# Variants of a minibinder against Csm2

The target was the CRISPR system Cms protein Csm2 from the Bacteroidota/Chlorobiota group.

Target sequence: MENLDIIKAEALIEEAKNKGKAFAEKEIKTNQIRNFFGAVVLIKNDMLSMNEFNFSMIEPKLVLLKPKLAYAAGRQKKVEDFKTFMDDAIDAVLKANDKEKAVKNFFNLIESVVAYHKYYGGD

Starting binder: SEELQREVERQKNELRAEFARRRAEIKADHDADPDPGSDEADDRFFDRLAKAMVETNEALLRLYRAAQ

Predicted complex (target, then binder):
Amino acid sequence: MENLDIIKAEALIEEAKNKGKAFAEKEIKTNQIRNFFGAVVLIKNDMLSMNEFNFSMIEPKLVLLKPKLAYAAGRQKKVEDFKTFMDDAIDAVLKANDKEKAVKNFFNLIESVVAYHKYYGGD
Amino acid sequence: SEELQREVERQKNELRAEFARRRAEIKADHDADPDPGSDEADDRFFDRLAKAMVETNEALLRLYRAAQ
């Protein structure tokens, strides 16, 4: 996944659409994705409550998604592609130069993937 | 032209504002659900939110392509 701080909005929406469709076609269940969506929303809410953006307060919460993803994928092989996508997105934030823009794009990307997954027949 | 770009930006802002209103309404309906926390209530909420997000994103894609 390329740098999330410089991705254009159109490219971000197209990526989310393609991934959401692919996950629905692989029969990844909505309840698995919804749990991680909830976790992402909590991190987003923490960011929005800050007076000033502070990545050191966000970073551990993003990184701690990774063991949770690995556990879910270990239990259900269908989740592996979603885990790989999420790991790549988290790494793209960690590698980005503009952390604030990358984190905001990360939230938009994940929220949109989940919406497109549901739209394309994720149960 | 500058006029076209200003109009495209205005329409993008209108789409975002409309989505924000739809999201707030969907959340309020969910908070007022008579059976909060049920799978049925969560499914209704998620279905409505996903539809609103997809419709907004598809409209934004059309604007981005029209501006090129």

All structures and outcomes described here were computed, and none was measured in an experiment.

## Along the binder's second helix

The first mutant, R23L/M53A, had a strongly detrimental effect on predicted affinity. In the parent sequence, binder M53 on helix 2 lay against target E111 and A115, while binder R23 on helix 1 sat near the like-charged target K44. Leucine removed that charge and alanine removed most of a packing side chain. The mutant could not be placed reliably on the target, and the cost could have come from either edit.

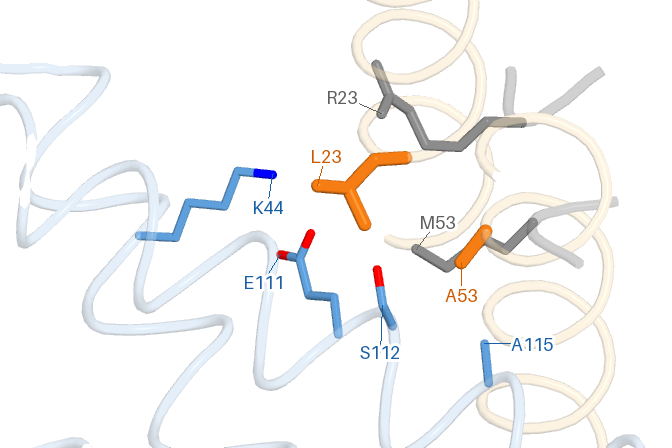
M53A and R23L with target K44, E111, S112 and A115; old side chains are gray, new ones orange and target residues blue. Each close-up shows one of several predicted models, with close polar atoms joined by dashes; the text follows the consensus of the predictions, so the two can differ.

Our model estimated that D42S/N57I greatly diminished binding. Binder D42 had no lasting target contact, but binder N57 rested against target I13 and Y116 and hydrogen-bonded to target S112. An isoleucine side chain cannot form that bond, a plausible cause of the loss, although no dependable complex emerged to confirm it.

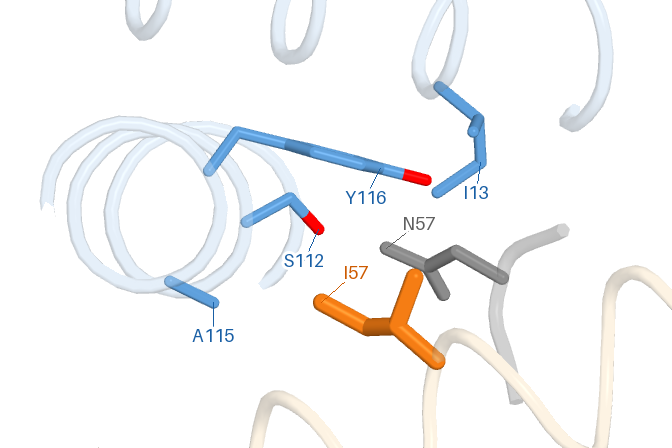
N57I with target I13, S112, A115 and Y116.

Mutant D43W/D47Y gave a predicted affinity loss. Binder D43 and D47, one turn apart on helix 2, had formed salt bridges with target R34 and K118, respectively. The mutant's position on the target was uncertain, but bulky, neutral rings probably suited this basic patch less well than small acids did.

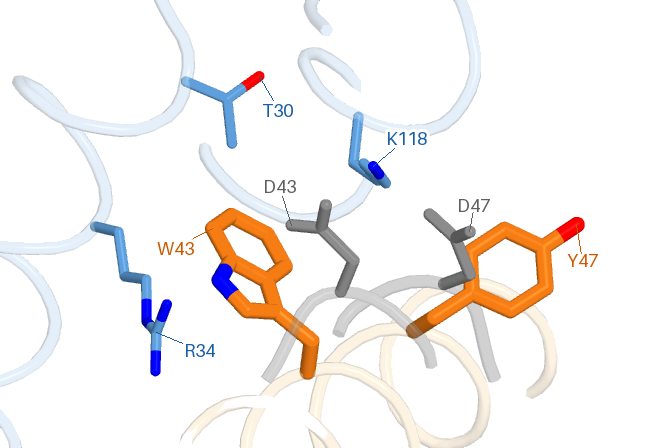
D43W and D47Y with target T30, R34 and K118.

The binder bearing M53E/Y64N was predicted to stick far worse than the parent sequence. Glutamate put a negative charge where binder M53 had touched target E111 and A115, and asparagine removed the ring that binder Y64 had laid against target A9 and E10. Repulsion and lost packing were both possible causes, with no trustworthy bound structure to distinguish them.

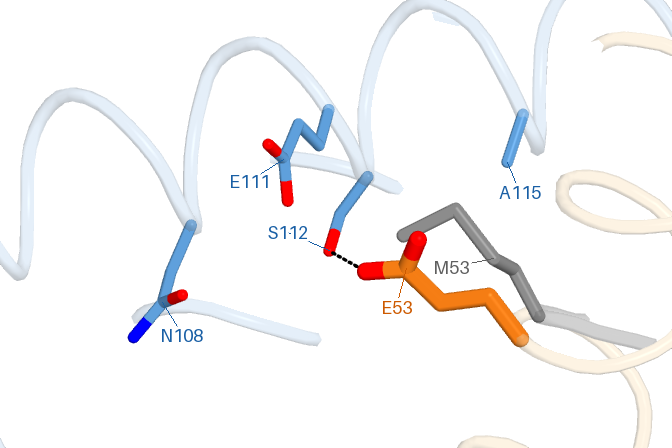
M53E with target N108, E111, S112 and A115.

The computed effect of V54L/L60V on affinity was strongly detrimental. Binder V54 had nestled among target A115, Y116 and Y119, and binder L60 had leaned on target I13. Both positions stayed hydrophobic, yet no clear binding mode remained. Leucine may have crowded the first site, or valine may have fallen short of the second: similar chemistry does not guarantee a similar fit.

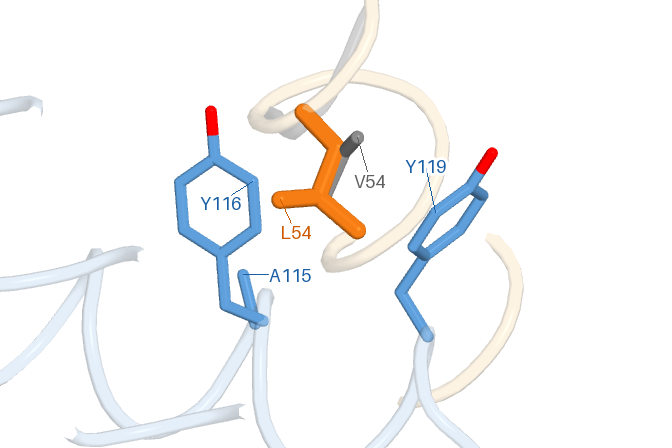
V54L, with the mutant laid onto the parent's pose, beside target A115, Y116 and Y119.

By our model's estimate, F46V/N57S diminished binding. The ring of binder F46 had reached target T30, R34, F37, V114 and K118, a spread that valine was unlikely to cover. Serine kept binder position 57 polar but may have been too short to reach target S112. The mutant's placement was unresolved, as was each edit's share of the loss.

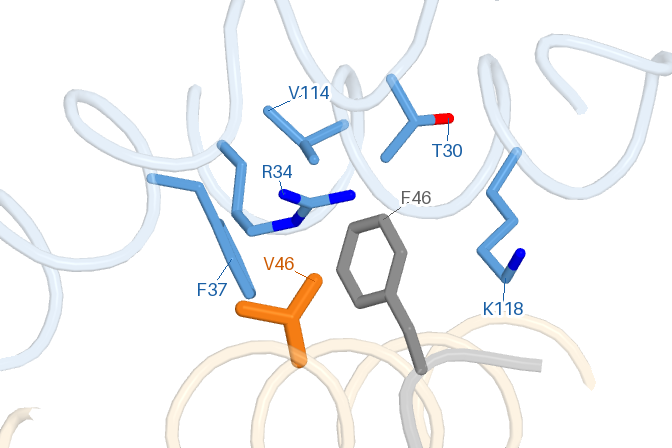
F46V with target T30, R34, F37, V114 and K118.

Mutant N57I/L60M led to a large predicted affinity loss. Both binder positions had bordered target I13, and their new contacts could not be assigned reliably. N57I had now fared badly with two different partners, suggesting that the hydrogen bond to target S112 mattered, though the edit was never tested alone. The starting binder remained the parent sequence.

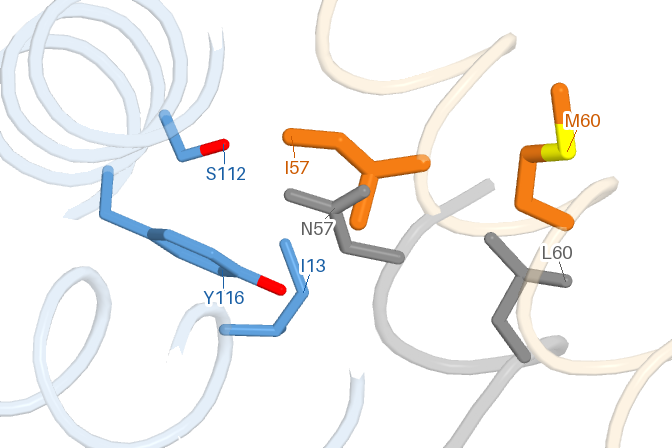
N57I and L60M with target I13, S112 and Y116.

## The edges near target R34 and A9

The binder bearing K12E/D42Q was predicted to hold the target far better than the parent sequence. Neither original residue had made a steady contact. Afterwards, binder E12 on helix 1 just grazed target A9, and binder Q42 on helix 2 brushed target R34. Such light contacts did not explain so large a gain, and neither edit could be credited alone. Both were carried into the new parent sequence.

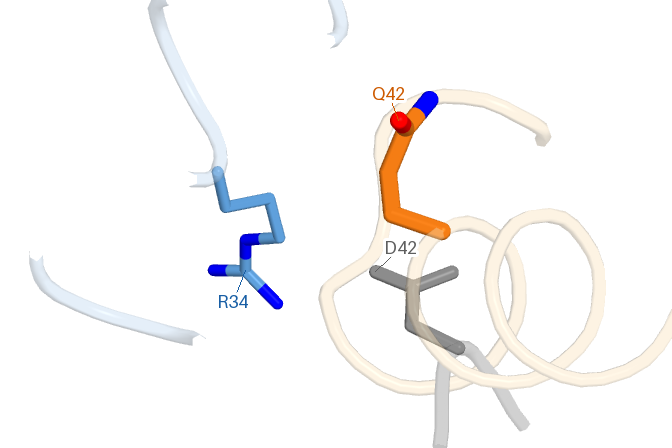
D42Q with target R34.

For E12Q/F46E, essentially no effect on affinity was expected. Binder Q12 lost the faint touch on target A9. Binder F46 had packed against target R34 and F37, whereas E46 formed a salt bridge with R34. Elsewhere, binder D43 lost its own bridge to R34 and came near the like-charged target D123, binder D47 and L49 stopped packing against target K118 and F37, respectively, and binder E58 gained packing against target K17. Gains and losses may have cancelled, and the edits were not kept.

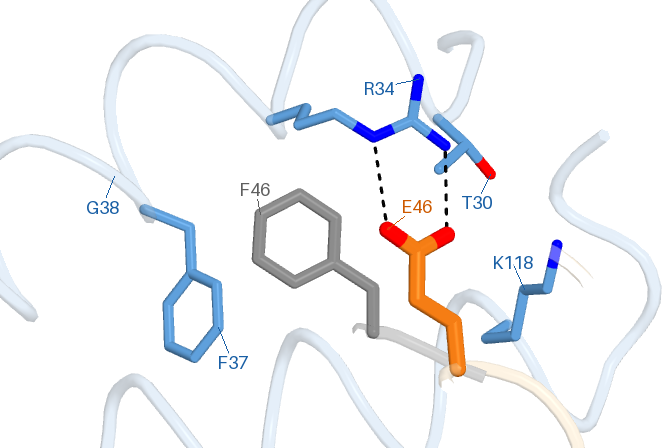
F46E with target T30, R34, F37, G38 and K118.

Our model estimated that R16D/D39N left binding about the same. Binder R16 on helix 1 had only skimmed target A9, and D16 made no regular contact. Binder position 39 on helix 2 had no steady partner before or after. Packing between binder L49 and target F37 disappeared without evident cost, and the parent sequence was retained.

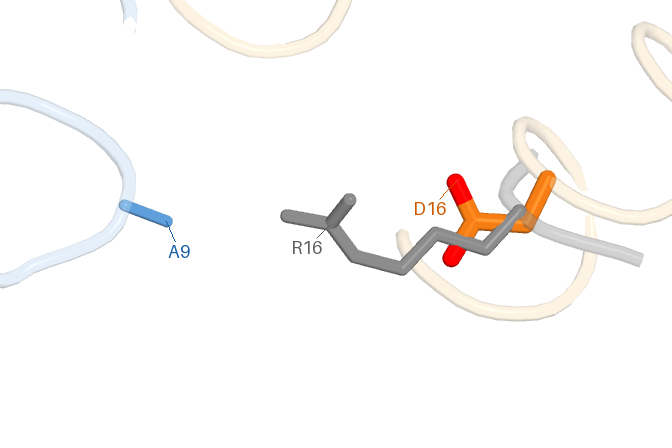
R16D with target A9.

## Around target A115, Y116 and K17

Mutant Q5E/M53S came out at about parity in predicted affinity and was not carried forward. Binder position 5 on helix 1 did not engage the target in either form. Binder M53 had covered target E111, S112 and A115, while S53 scarcely reached A115. The salt bridge from binder D43 to target R34 and the contact of binder L49 with target F37 also vanished, so the contacts alone did not account for the even result.

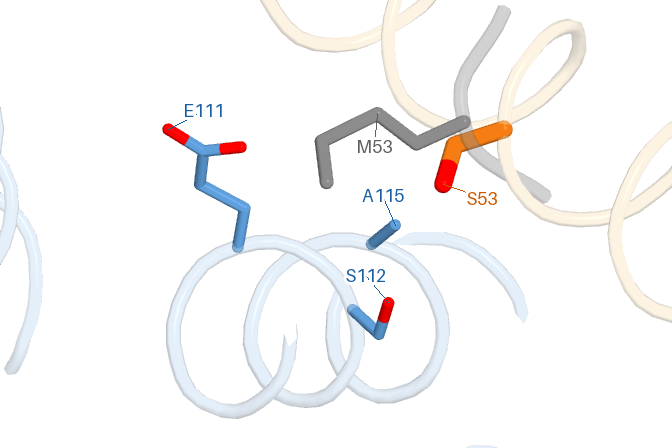
M53S with target E111, S112 and A115.

The binder bearing E25A/M53S was expected to stick about as well as the parent sequence, which stayed in place. Neither E25 nor A25, on binder helix 1, had a steady target partner. Binder S53 again only brushed target A115, and binder L49 again left target F37. Together, the two serine mutants suggested that this parent did not depend on methionine at position 53.

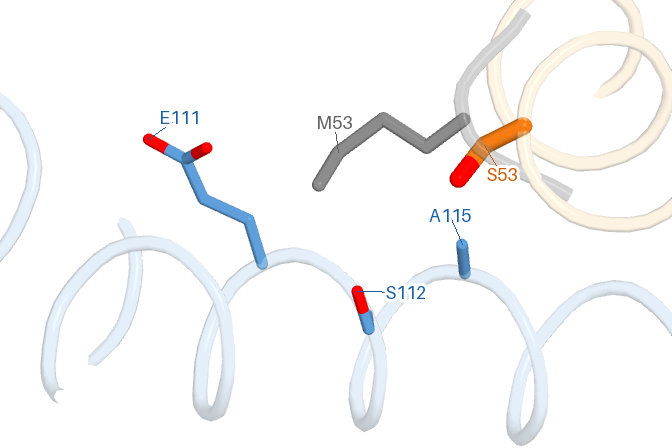
M53S, from the E25A/M53S mutant, with target E111, S112 and A115.

The modelled effect of E58F/Y64H on affinity was detrimental. Binder E58 had formed a salt bridge with target K17 and had both hydrogen-bonded to and rested on target Y116, while binder Y64 had covered target A9 and E10. The mutant sat differently on the target, with neither F58 nor H64 in steady contact. Phenylalanine could supply neither polar interaction, which may have contributed to the loss.

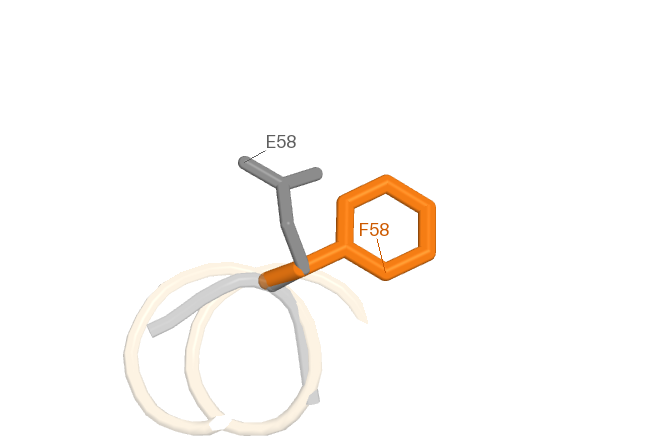
E58F, with the parent binder laid onto the new pose and no target residue near enough to draw.

Our model estimated that M53N/E58V weakened binding. Binder N53 traded some of methionine's packing for hydrogen bonds to target S112 and the backbone of target E111, while still touching target A115. Binder R65 also gained a salt bridge with target E10. Binder V58, however, kept none of glutamate's contacts with target K17 and Y116. Both mutants lacking E58 had lost ground, pointing to a role for that acid, and neither was kept.

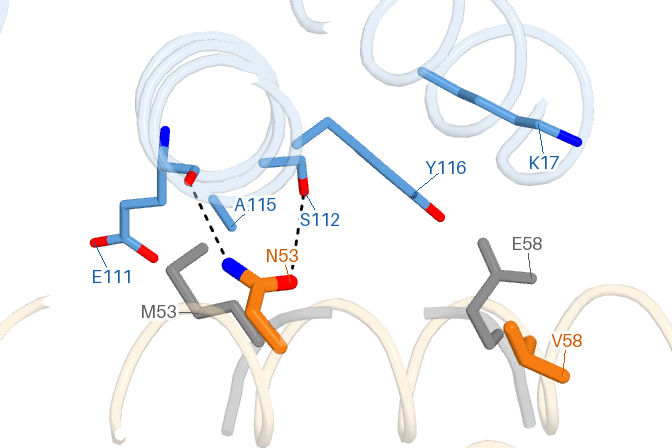
M53N and E58V with target K17, E111, S112, A115 and Y116.

## Target F37 and its surroundings

Mutant A50L/M53I gave a predicted affinity gain. Binder A50 had touched only target A115 and K118; L50 kept both and extended to target F37 and V114. Binder I53 met target E111, S112 and A115, just as methionine had. Fuller coverage of a hydrophobic patch by leucine was a likely reason, although isoleucine could also have contributed. Both edits entered the parent sequence.

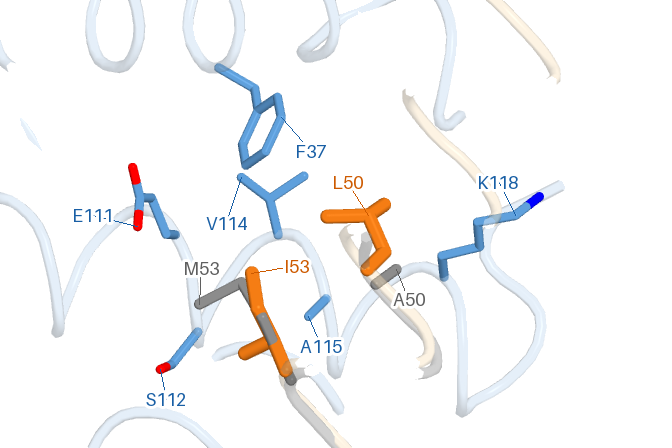
A50L and M53I with target F37, E111, S112, V114, A115 and K118.

The binder bearing F19L/F45L was predicted to stick better than the parent sequence. Neither position 19 on binder helix 1 nor position 45 on helix 2 had a steady target contact, before or after. Binder I53, however, gained packing against target F37 and lost it against target E111. The smaller side chains may have let the helices settle differently, giving isoleucine a more hydrophobic partner. Both edits were kept.

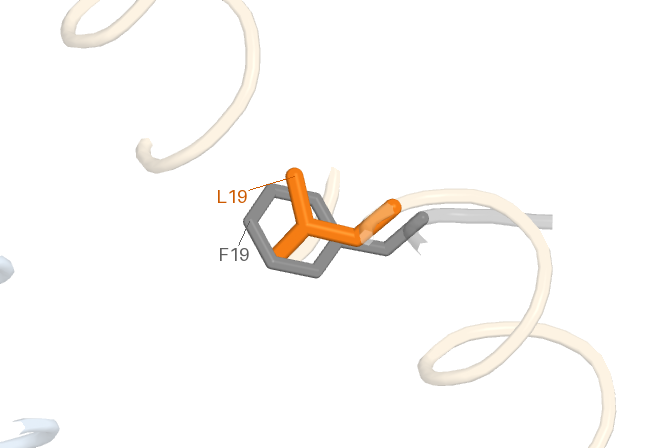
F19L, with no target residue near enough to draw.

For L45K/L49V, no appreciable effect on affinity was expected. Binder K45, like L45, did not engage the target, and binder V49 preserved the contact that L49 had made with target F37. A smaller hydrophobic side chain apparently sufficed there. The parent sequence was left unchanged.

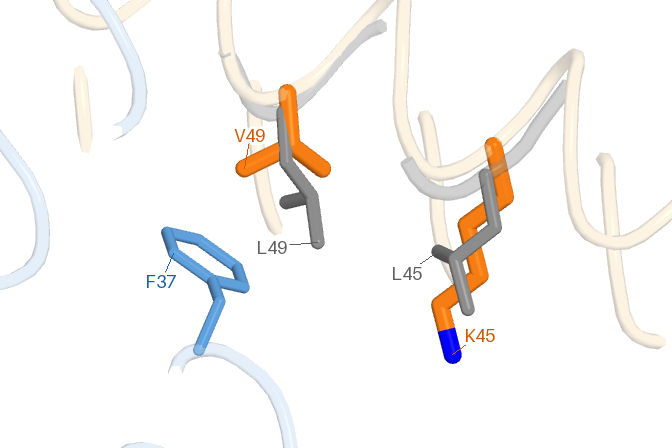
L49V and L45K with target F37.

## The interface as a whole

The best design overall carried K12E/F19L/D42Q/F45L/A50L/M53I. Its predicted binding was far better than that of the starting binder, and its interface was modelled with confidence.

Final binder: SEELQREVERQENELRAELARRRAEIKADHDADPDPGSDEAQDRLFDRLLKAIVETNEALLRLYRAAQ

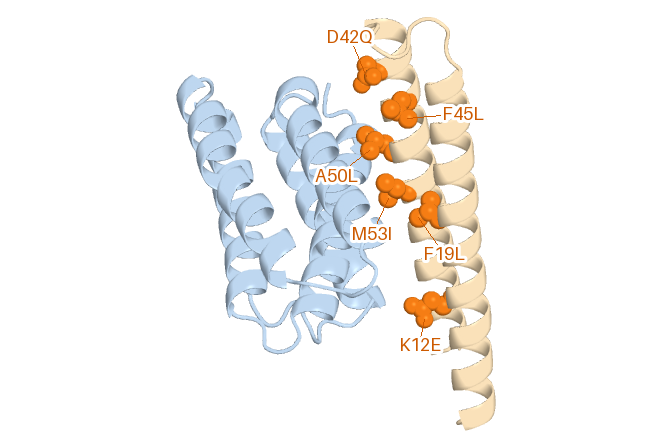
The whole final complex, with the target pale blue, the binder pale orange and side chains that differ from the start as orange spheres.

The predictions favored a binder whose second helix presented a hydrophobic strip flanked by polar and charged partners. Binder L50 and I53 covered target F37 and A115, with V54 against target A115, Y116 and Y119. Farther along, binder L60 and L61 met target I13, and binder Y64 lay over target A9 and E10. The favored polar residues were binder N57, hydrogen-bonded to target S112, binder E58, paired with target K17 and Y116, and the acids D43 and D47, facing target R34 and K118.

Some binder positions allowed more freedom. Position 46 accepted phenylalanine or glutamate beside target R34, position 49 accepted leucine or valine, and position 53 tolerated serine in place of methionine. The predictions also favored E12 with Q42, whose backbone hydrogen-bonded to target R34 in the final complex, and L19 with L45, so residues with little direct contact deserved attention too.

The predictions argued against hydrophobic replacements for binder N57 or E58, aromatic rings in place of both D43 and D47, and resizing V54 and L60 together. They also disfavored R23L/M53A, F46V/N57S and both mutants that replaced Y64. Because edits always came in pairs, each preference at a single position remained an inference.